Scientist: The target is an SRPBCC domain-containing protein from Bacteroidota, possibly just one domain of it: MKTIETSILIDAPAEKVWAVLTDFEKLSQWNPTIRAIKGKVEKGARLEAYLLLGEDKKPMKFKPVVLKSEKALEFRWLGSLFVRGLFDGEHYFILKPLDKNRTQFIQGEKFSGVLVGLLGKTLKQVPASFAKMNEALKRRVEGESS

The starting minibinder is: SEAYKRLFKNIGRMLQRELARLEALEEELKGSGDPEALAEAESDIEQTESQIYVLKKLYREPFENQ

A model of the two together, with the target as the first chain:
Amino acid sequence: MKTIETSILIDAPAEKVWAVLTDFEKLSQWNPTIRAIKGKVEKGARLEAYLLLGEDKKPMKFKPVVLKSEKALEFRWLGSLFVRGLFDGEHYFILKPLDKNRTQFIQGEKFSGVLVGLLGKTLKQVPASFAKMNEALKRRVEGESS
Amino acid sequence: SEAYKRLFKNIGRMLQRELARLEALEEELKGSGDPEALAEAESDIEQTESQIYVLKKLYREPFENQ
Repeated sequence: MKTIETSILIDAPAEKVWAVLTDFEKLSQWNPTIRAIKGKVEKGARLEAYLLLGEDKKPMKFKPVVLKSEKALEFRWLGSLFVRGLFDGEHYFILKPLDKNRTQFIQGEKFSGVLVGLLGKTLKQVPASFAKMNEALKRRVEGESS
Repeated sequence: SEAYKRLFKNIGRMLQRELARLEALEEELKGSGDPEALAEAESDIEQTESQIYVLKKLYREPFENQ
């Protein structure tokens, strides 16, 4: 199993960060990688997520299942690239309020399955992709009027 | 390695069978008057096509980067 985790400080309350993160109708306005998500922000929901993979020009469709949805604290899902057990990703967003006006935003993924070792080169680009998403979220959240 | 080549080929066959099954289901549902079922089948086709695309990319990439 391989875990990749990134974080960024966002100068906003966790509730505001959560509202922007989970407003899927506006996702394409700011998120450079996750272009769309359809579905409910609820444990057990199956989402339809459209992601740009690497240098591809069109998004690829995945149907992850929400594992955890705790308002302003944690949003987590499990997706499989193929059948479960080959290449699975547990993607998570964690919001840690530092005070009422600042949030540590954590985005990571746990990769598992028999193909993880073979695909190590593909995974090298993931930290940079997460960092770009984190910066975009920060700019969006901090740019909105309170 | 030959074991990974066989695994990728087997996954490819499985995905092609699933795509064919879903396309037949979609065709059957077009006359059914059940727009939610049709939309779900179309969604599953799109996902399966994405999986096939990614599989082909991964199968080629290990050999091209040697």

Colleague: Every structure and outcome here is a model's prediction, untested by experiment.

Scientist: In the binder's second helix, Leu58 rests against the target's Phe82 and Leu119. What does Leu58→Phe do?

Colleague: The mutant is about as likely to bind, by the model. The ring keeps target Leu119 but loses Phe82, so the extra bulk seems to buy nothing. The starting design remains the running best.

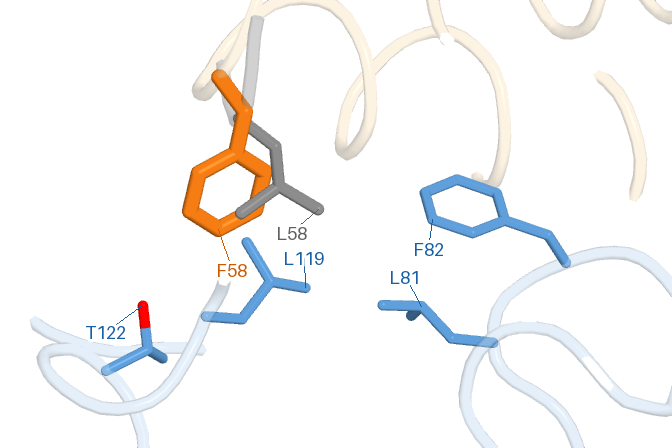
Leu58→Phe near target Phe82 and Leu119, with the old side chain gray, the new one orange and target residues blue. Dashes in these pictures mark polar contacts in a single prediction; the text follows the consensus of the predictions, so the two can differ.

Scientist: Binder Tyr4, in the first helix, lies against target Leu118. What about Tyr4→Lys?

Colleague: Predicted stability is essentially unchanged, so it isn't kept. Lysine still meets Leu118, probably through the hydrocarbon part of its side chain.

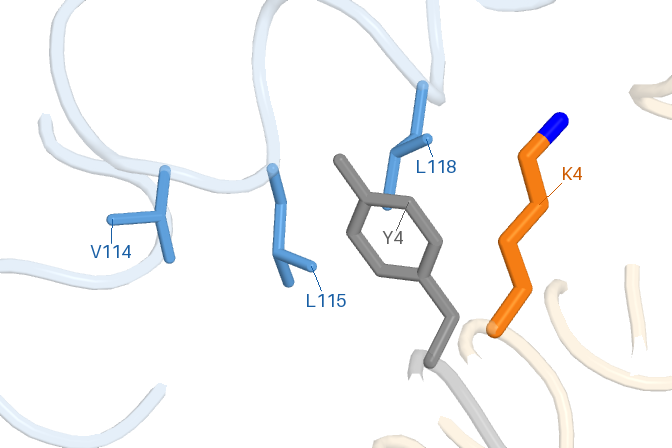
Tyr4→Lys beside target Val114, Leu115 and Leu118.

Scientist: Binder Glu46, in the second helix, hydrogen-bonds to target Tyr50 and lies along Lys61, forming a salt bridge. And Glu46→Pro?

Colleague: That is predicted to destabilize the complex severely, and the model cannot place the binder reliably. Proline offers neither polar interaction, and its missing backbone NH probably disrupts the helix too.

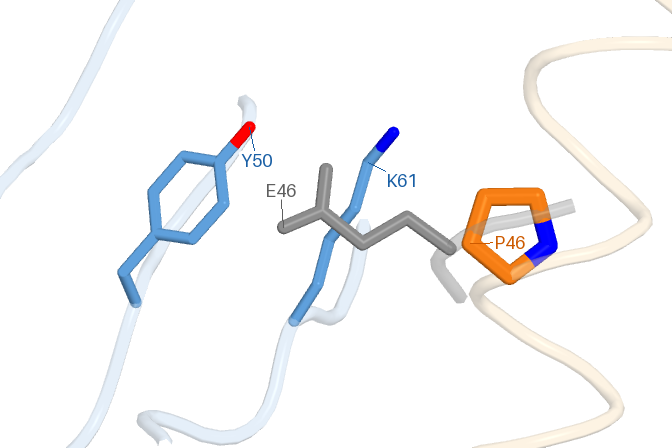
Glu46→Pro with target Tyr50 and Lys61.

Scientist: How does Glu46→Thr fare against those same partners?

Colleague: It is expected to be a weaker binder, again with an uncertain placement. Threonine can hydrogen-bond but is short and uncharged. Both replacements suggest that glutamate's reach and charge matter, and Glu46 stays.

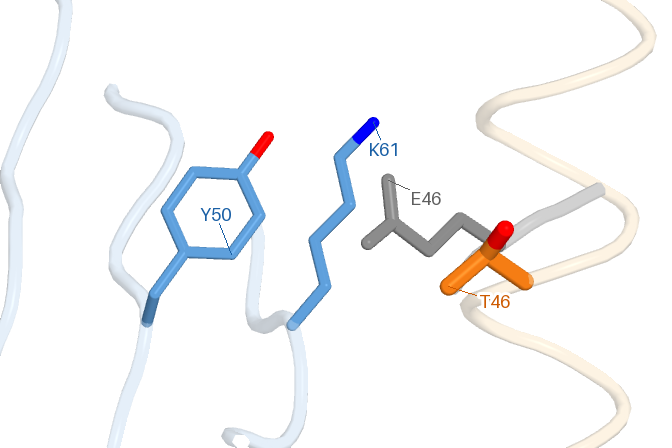
Glu46→Thr with target Tyr50 and Lys61.

Scientist: Take Glu40→Lys with Gln51→Asn, both in the second helix. Glu40 has no steady partner, while Gln51 touches target Phe82 and hydrogen-bonds to the backbone of Leu81.

Colleague: By the model, this mutant is far less likely to bind, and no dependable pose emerges. Asparagine may be too short to reach that backbone, or lysine may be repelled by nearby target lysines. The two effects can't be separated, and neither mutation is kept.

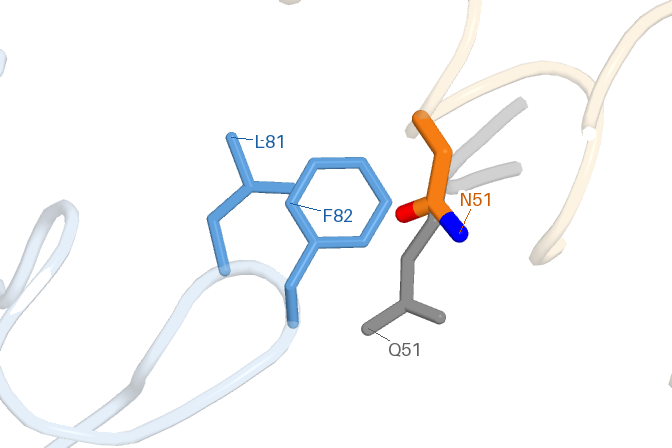
Gln51→Asn near target Leu81 and Phe82.

Scientist: Further along, binder Tyr53 touches target Asp56 and Met60, hydrogen-bonding to the aspartate. What happens with Tyr53→Met?

Colleague: The expected binding strength is similar. Methionine keeps the Met60 contact and gives up Asp56, which suggests that this hydrogen bond is dispensable. The running best doesn't change.

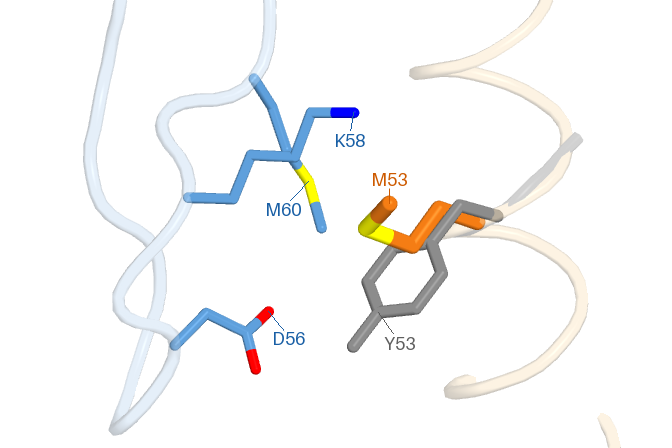
Tyr53→Met among target Asp56, Lys58 and Met60.

Scientist: Binder Ala37, early in the second helix, makes no lasting contact with the target. Does Ala37→Glu matter?

Colleague: It is predicted to destabilize the complex, leaving the pose uncertain, so it is dropped. The contacts don't explain why.

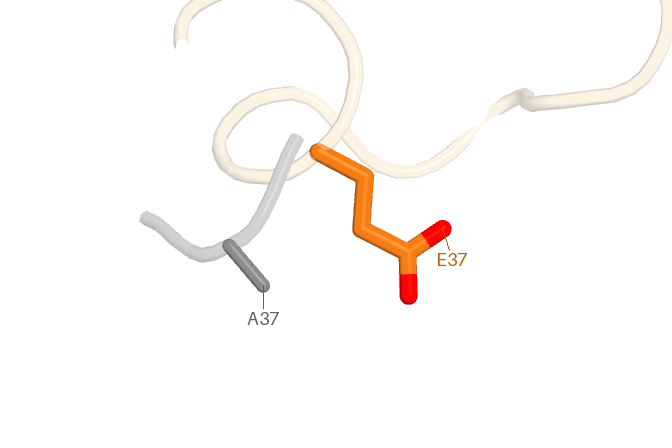
Ala37→Glu, with no target residue near enough to draw.

Scientist: What about Phe8→Arg in the first helix with Glu61→Lys in the second? Phe8 sits against target Leu115, and Glu61 only grazes Thr122.

Colleague: Expect a much weaker binder, for which the model finds no convincing arrangement. Putting a charge against a hydrophobic leucine is a plausible cause, although the lysine could contribute. Both are discarded.

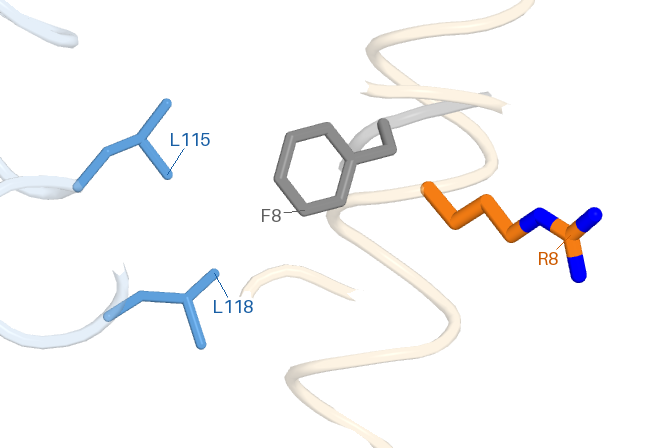
Phe8→Arg near target Leu115 and Leu118, with the mutant laid onto the earlier design's pose.

Scientist: Back at binder Tyr4, which contacts target Leu118, what does Tyr4→Leu give?

Colleague: The model finds it about equally likely to bind, so tyrosine stays. Leucine retains Leu118, and binder Leu7 now settles against target Leu115. Since tyrosine, lysine and leucine all serve, a ring appears unnecessary here.

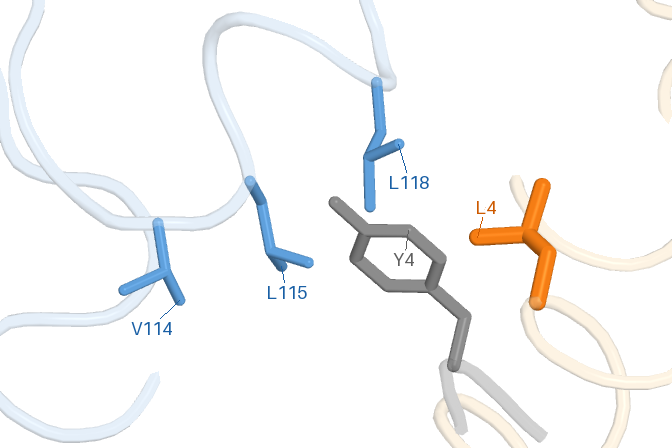
Tyr4→Leu beside target Val114, Leu115 and Leu118.

Scientist: And Glu61→Trp, where the binder's glutamate just brushes target Thr122?

Colleague: It is predicted to leave stability much as it was, and isn't adopted. Tryptophan finds no consistent partner, and a large hydrophobic ring presumably helps only if it gets buried.

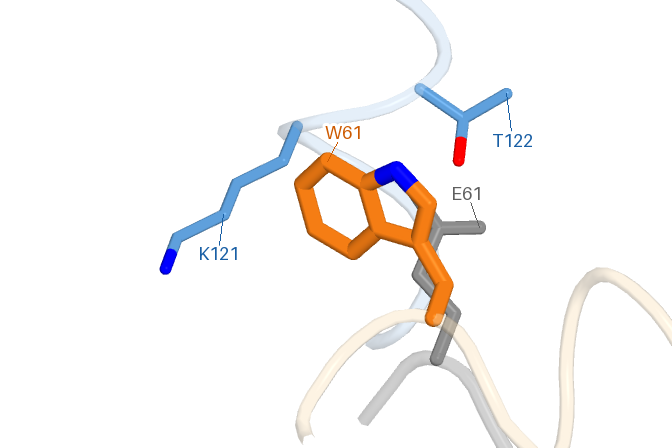
Glu61→Trp near target Lys121 and Thr122.

Scientist: Binder Ser43, in the second helix, hydrogen-bonds to target Glu48, Lys61 and Lys63. What about Ser43→His?

Colleague: The mutant is less likely to bind, by the model, and its position on the target is unresolved. Histidine is polar, but its ring is probably too big for the spot where the small hydroxyl fits. Serine stays.

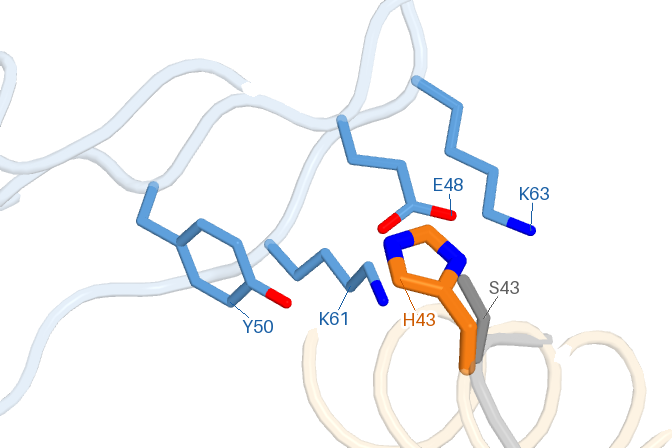
Ser43→His among target Glu48, Tyr50, Lys61 and Lys63, with the mutant laid onto the earlier design's pose.

Scientist: In the first helix, binder Leu7 has only glancing contact with target Leu115. What does Leu7→Val do?

Colleague: It is expected to be neither stronger nor weaker as a binder. Valine skims Leu115 too, suggesting a peripheral position. Binder Gln51 gains a hydrogen bond to the backbone of target Phe82, but the starting design is still the running best.

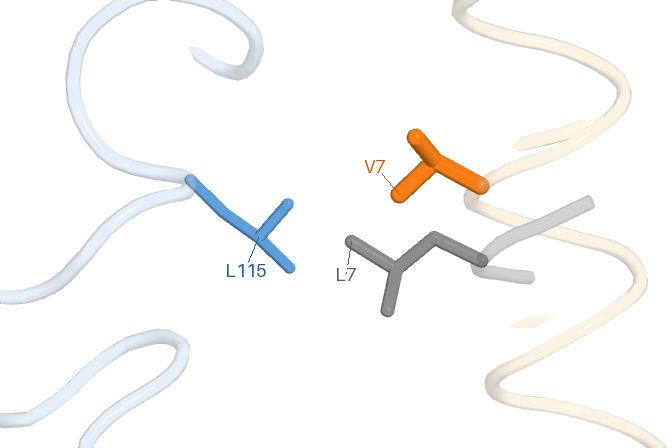
Leu7→Val next to target Leu115.

Scientist: Binder Pro62, at the end of the second helix, has no regular contact with the target. How about Pro62→Phe?

Colleague: That is predicted to stabilize the complex, and it becomes the running best. The ring lies against Leu118 and Leu119 on a target helix. Covering those hydrophobic side chains likely outweighs the contact that binder Leu58 loses with target Phe82.

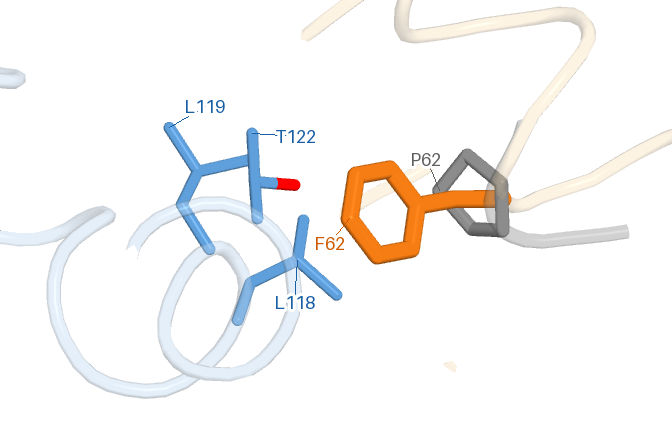
Pro62→Phe near target Leu118, Leu119 and Thr122.

Scientist: In that design, binder Val54, in the second helix, touches target Met60 and Leu81. What does Val54→His do?

Colleague: It is expected to be a weaker binder, so valine stays. Histidine keeps Met60 and hydrogen-bonds to the backbone of target Lys58, but leaves Leu81. Despite some new contacts nearby, binder Ile11 loses target Phe82, and binder Ser50 no longer nestles against Met60 and Lys61. A polar ring seems a poor match for this hydrophobic patch.

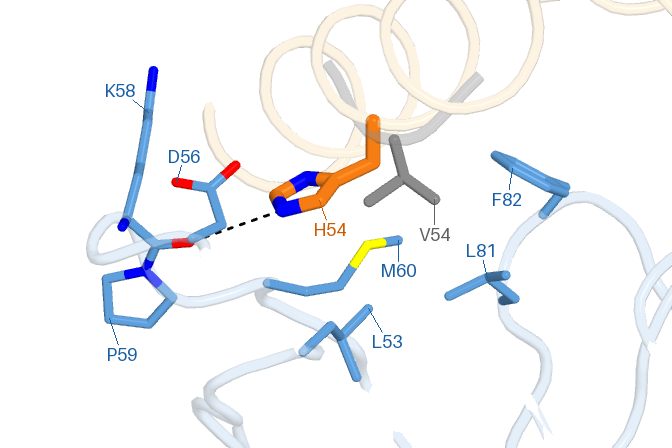
Val54→His among target Leu53, Lys58, Met60, Leu81 and Phe82.

Scientist: On the same helix, binder Gln47 leans on target Lys63. And Gln47→Ala?

Colleague: By the model it is more likely to bind, and it joins Phe62 in the running best. Alanine touches both target Lys61 and Lys63, and binder Ser43 adds a backbone hydrogen bond with Lys61. The small, helix-favoring residue may let the helix sit closer to the target's strand.

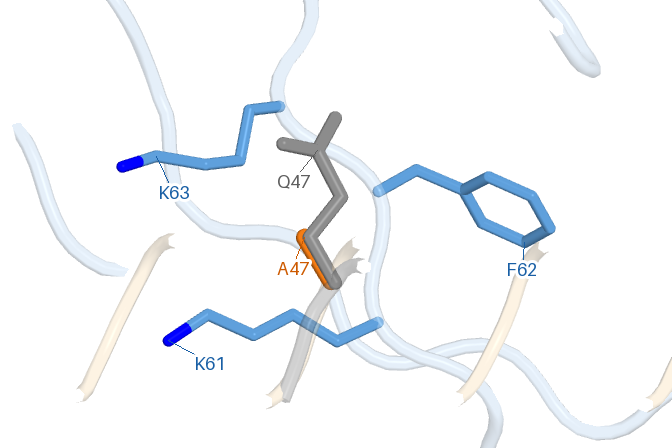
Gln47→Ala beside target Lys61, Phe62 and Lys63.

Scientist: Binder Ser43 now has that backbone bond as well as its bonds to target Glu48, Lys61 and Lys63. What about Ser43→Trp?

Colleague: The prediction is a strongly destabilized complex, with the binder shifted. Tryptophan lies against target Arg35, Tyr50, Leu51, Leu52 and Pro59 instead. New salt bridges form, but serine's hydrogen bonds are gone, binder Asp44 loses its bridge to target Lys63, and binder Tyr4 leaves Leu118. As with histidine, the site probably lacks room, so the mutation is rejected.

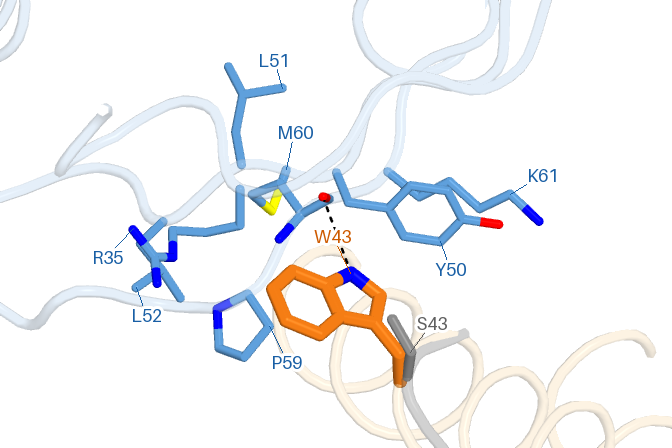
Ser43→Trp near target Arg35, Tyr50, Leu51, Leu52 and Pro59, with the old binder laid onto the new pose.

Scientist: Consider Ser43→Gly with Glu40→Asp. The binder's serine holds that same network, while Glu40 lightly touches target Arg46 and Lys63.

Colleague: This mutant is far less likely to bind, by the model, and is set aside. Glycine hardly reaches target Lys61, and Asp40 sits near the similarly charged target Glu48. Binder Glu46 loses its salt bridge to Lys61, and Ala47 loses Lys63. The missing hydroxyl, a more flexible helix and charge repulsion could all contribute, so neither mutation can be singled out.

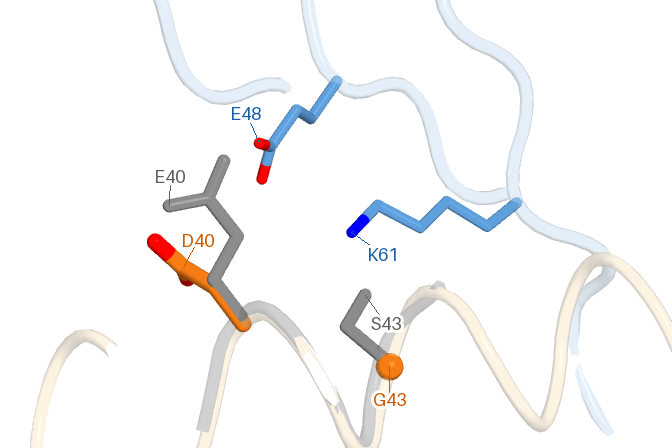
Ser43→Gly and Glu40→Asp near target Glu48 and Lys61, with the old binder laid onto the new pose.

Scientist: What about Val54→Ile with Leu55→Arg? The binder's valine contacts target Met60 and Leu81, and its leucine contacts Phe82.

Colleague: The pair is expected to make a stronger binder and becomes the running best. Isoleucine keeps both partners and adds the target's Leu53 and Phe62, while arginine maintains the Phe82 contact. Binder Leu15 gains target Phe82 and binder Phe62 gains Thr122, though binder Gln51 loses its bond to the Leu81 backbone. Isoleucine may fill the hydrophobic patch better, and arginine can lie along an aromatic ring, but neither was tried alone.

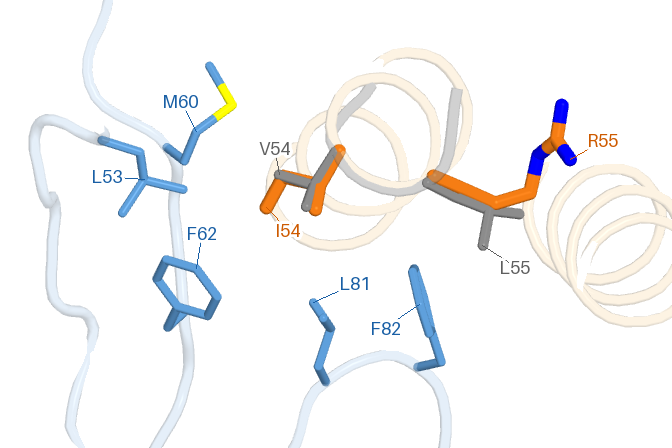
Val54→Ile and Leu55→Arg among target Leu53, Met60, Phe62, Leu81 and Phe82.

Scientist: Which design is best overall?

Colleague: The one carrying Gln47→Ala, Val54→Ile, Leu55→Arg and Pro62→Phe. It is expected to be a much stronger binder than the start, and its interface is predicted with confidence: SEAYKRLFKNIGRMLQRELARLEALEEELKGSGDPEALAEAESDIEATESQIYIRKKLYREFFENQ

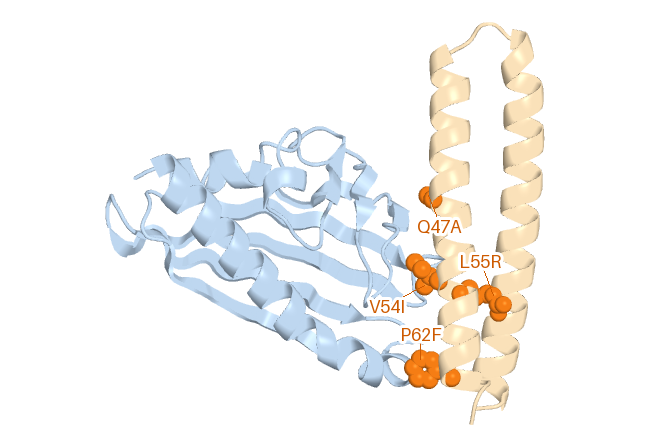
The whole final complex, with the target pale blue, the binder pale orange and side chains that differ from the start as orange spheres.

Scientist: So what does this target want from a binder?

Colleague: The predictions favor a close polar fit along the target's Glu48, Tyr50, Lys61 and Lys63. On the binder, that means a small hydroxyl at 43, a long acidic side chain at 46 and a small residue at 47, supported by salt bridges from Glu40 and Asp44. Binder Ser50 and Gln51 add hydrogen bonds to the target's backbone.

They also favor hydrophobic cover beside that region. An aliphatic residue at binder position 54 meets target Met60 and Leu81, while binder Ile11, Leu15 and Arg55 surround Phe82. Binder Phe8, Leu58 and Phe62 cover the target's Leu115, Leu118 and Leu119. Binder positions 4, 7, 53 and 61 tolerate the single mutations tried, without gain.

The predictions argue against rings at binder position 43, proline or threonine at 46, histidine at 54 and, for unclear reasons, glutamate at 37. Charge at 8, glycine at 43, a shorter side chain at 51 and changes at 40 also call for caution, though that evidence comes only from double mutants.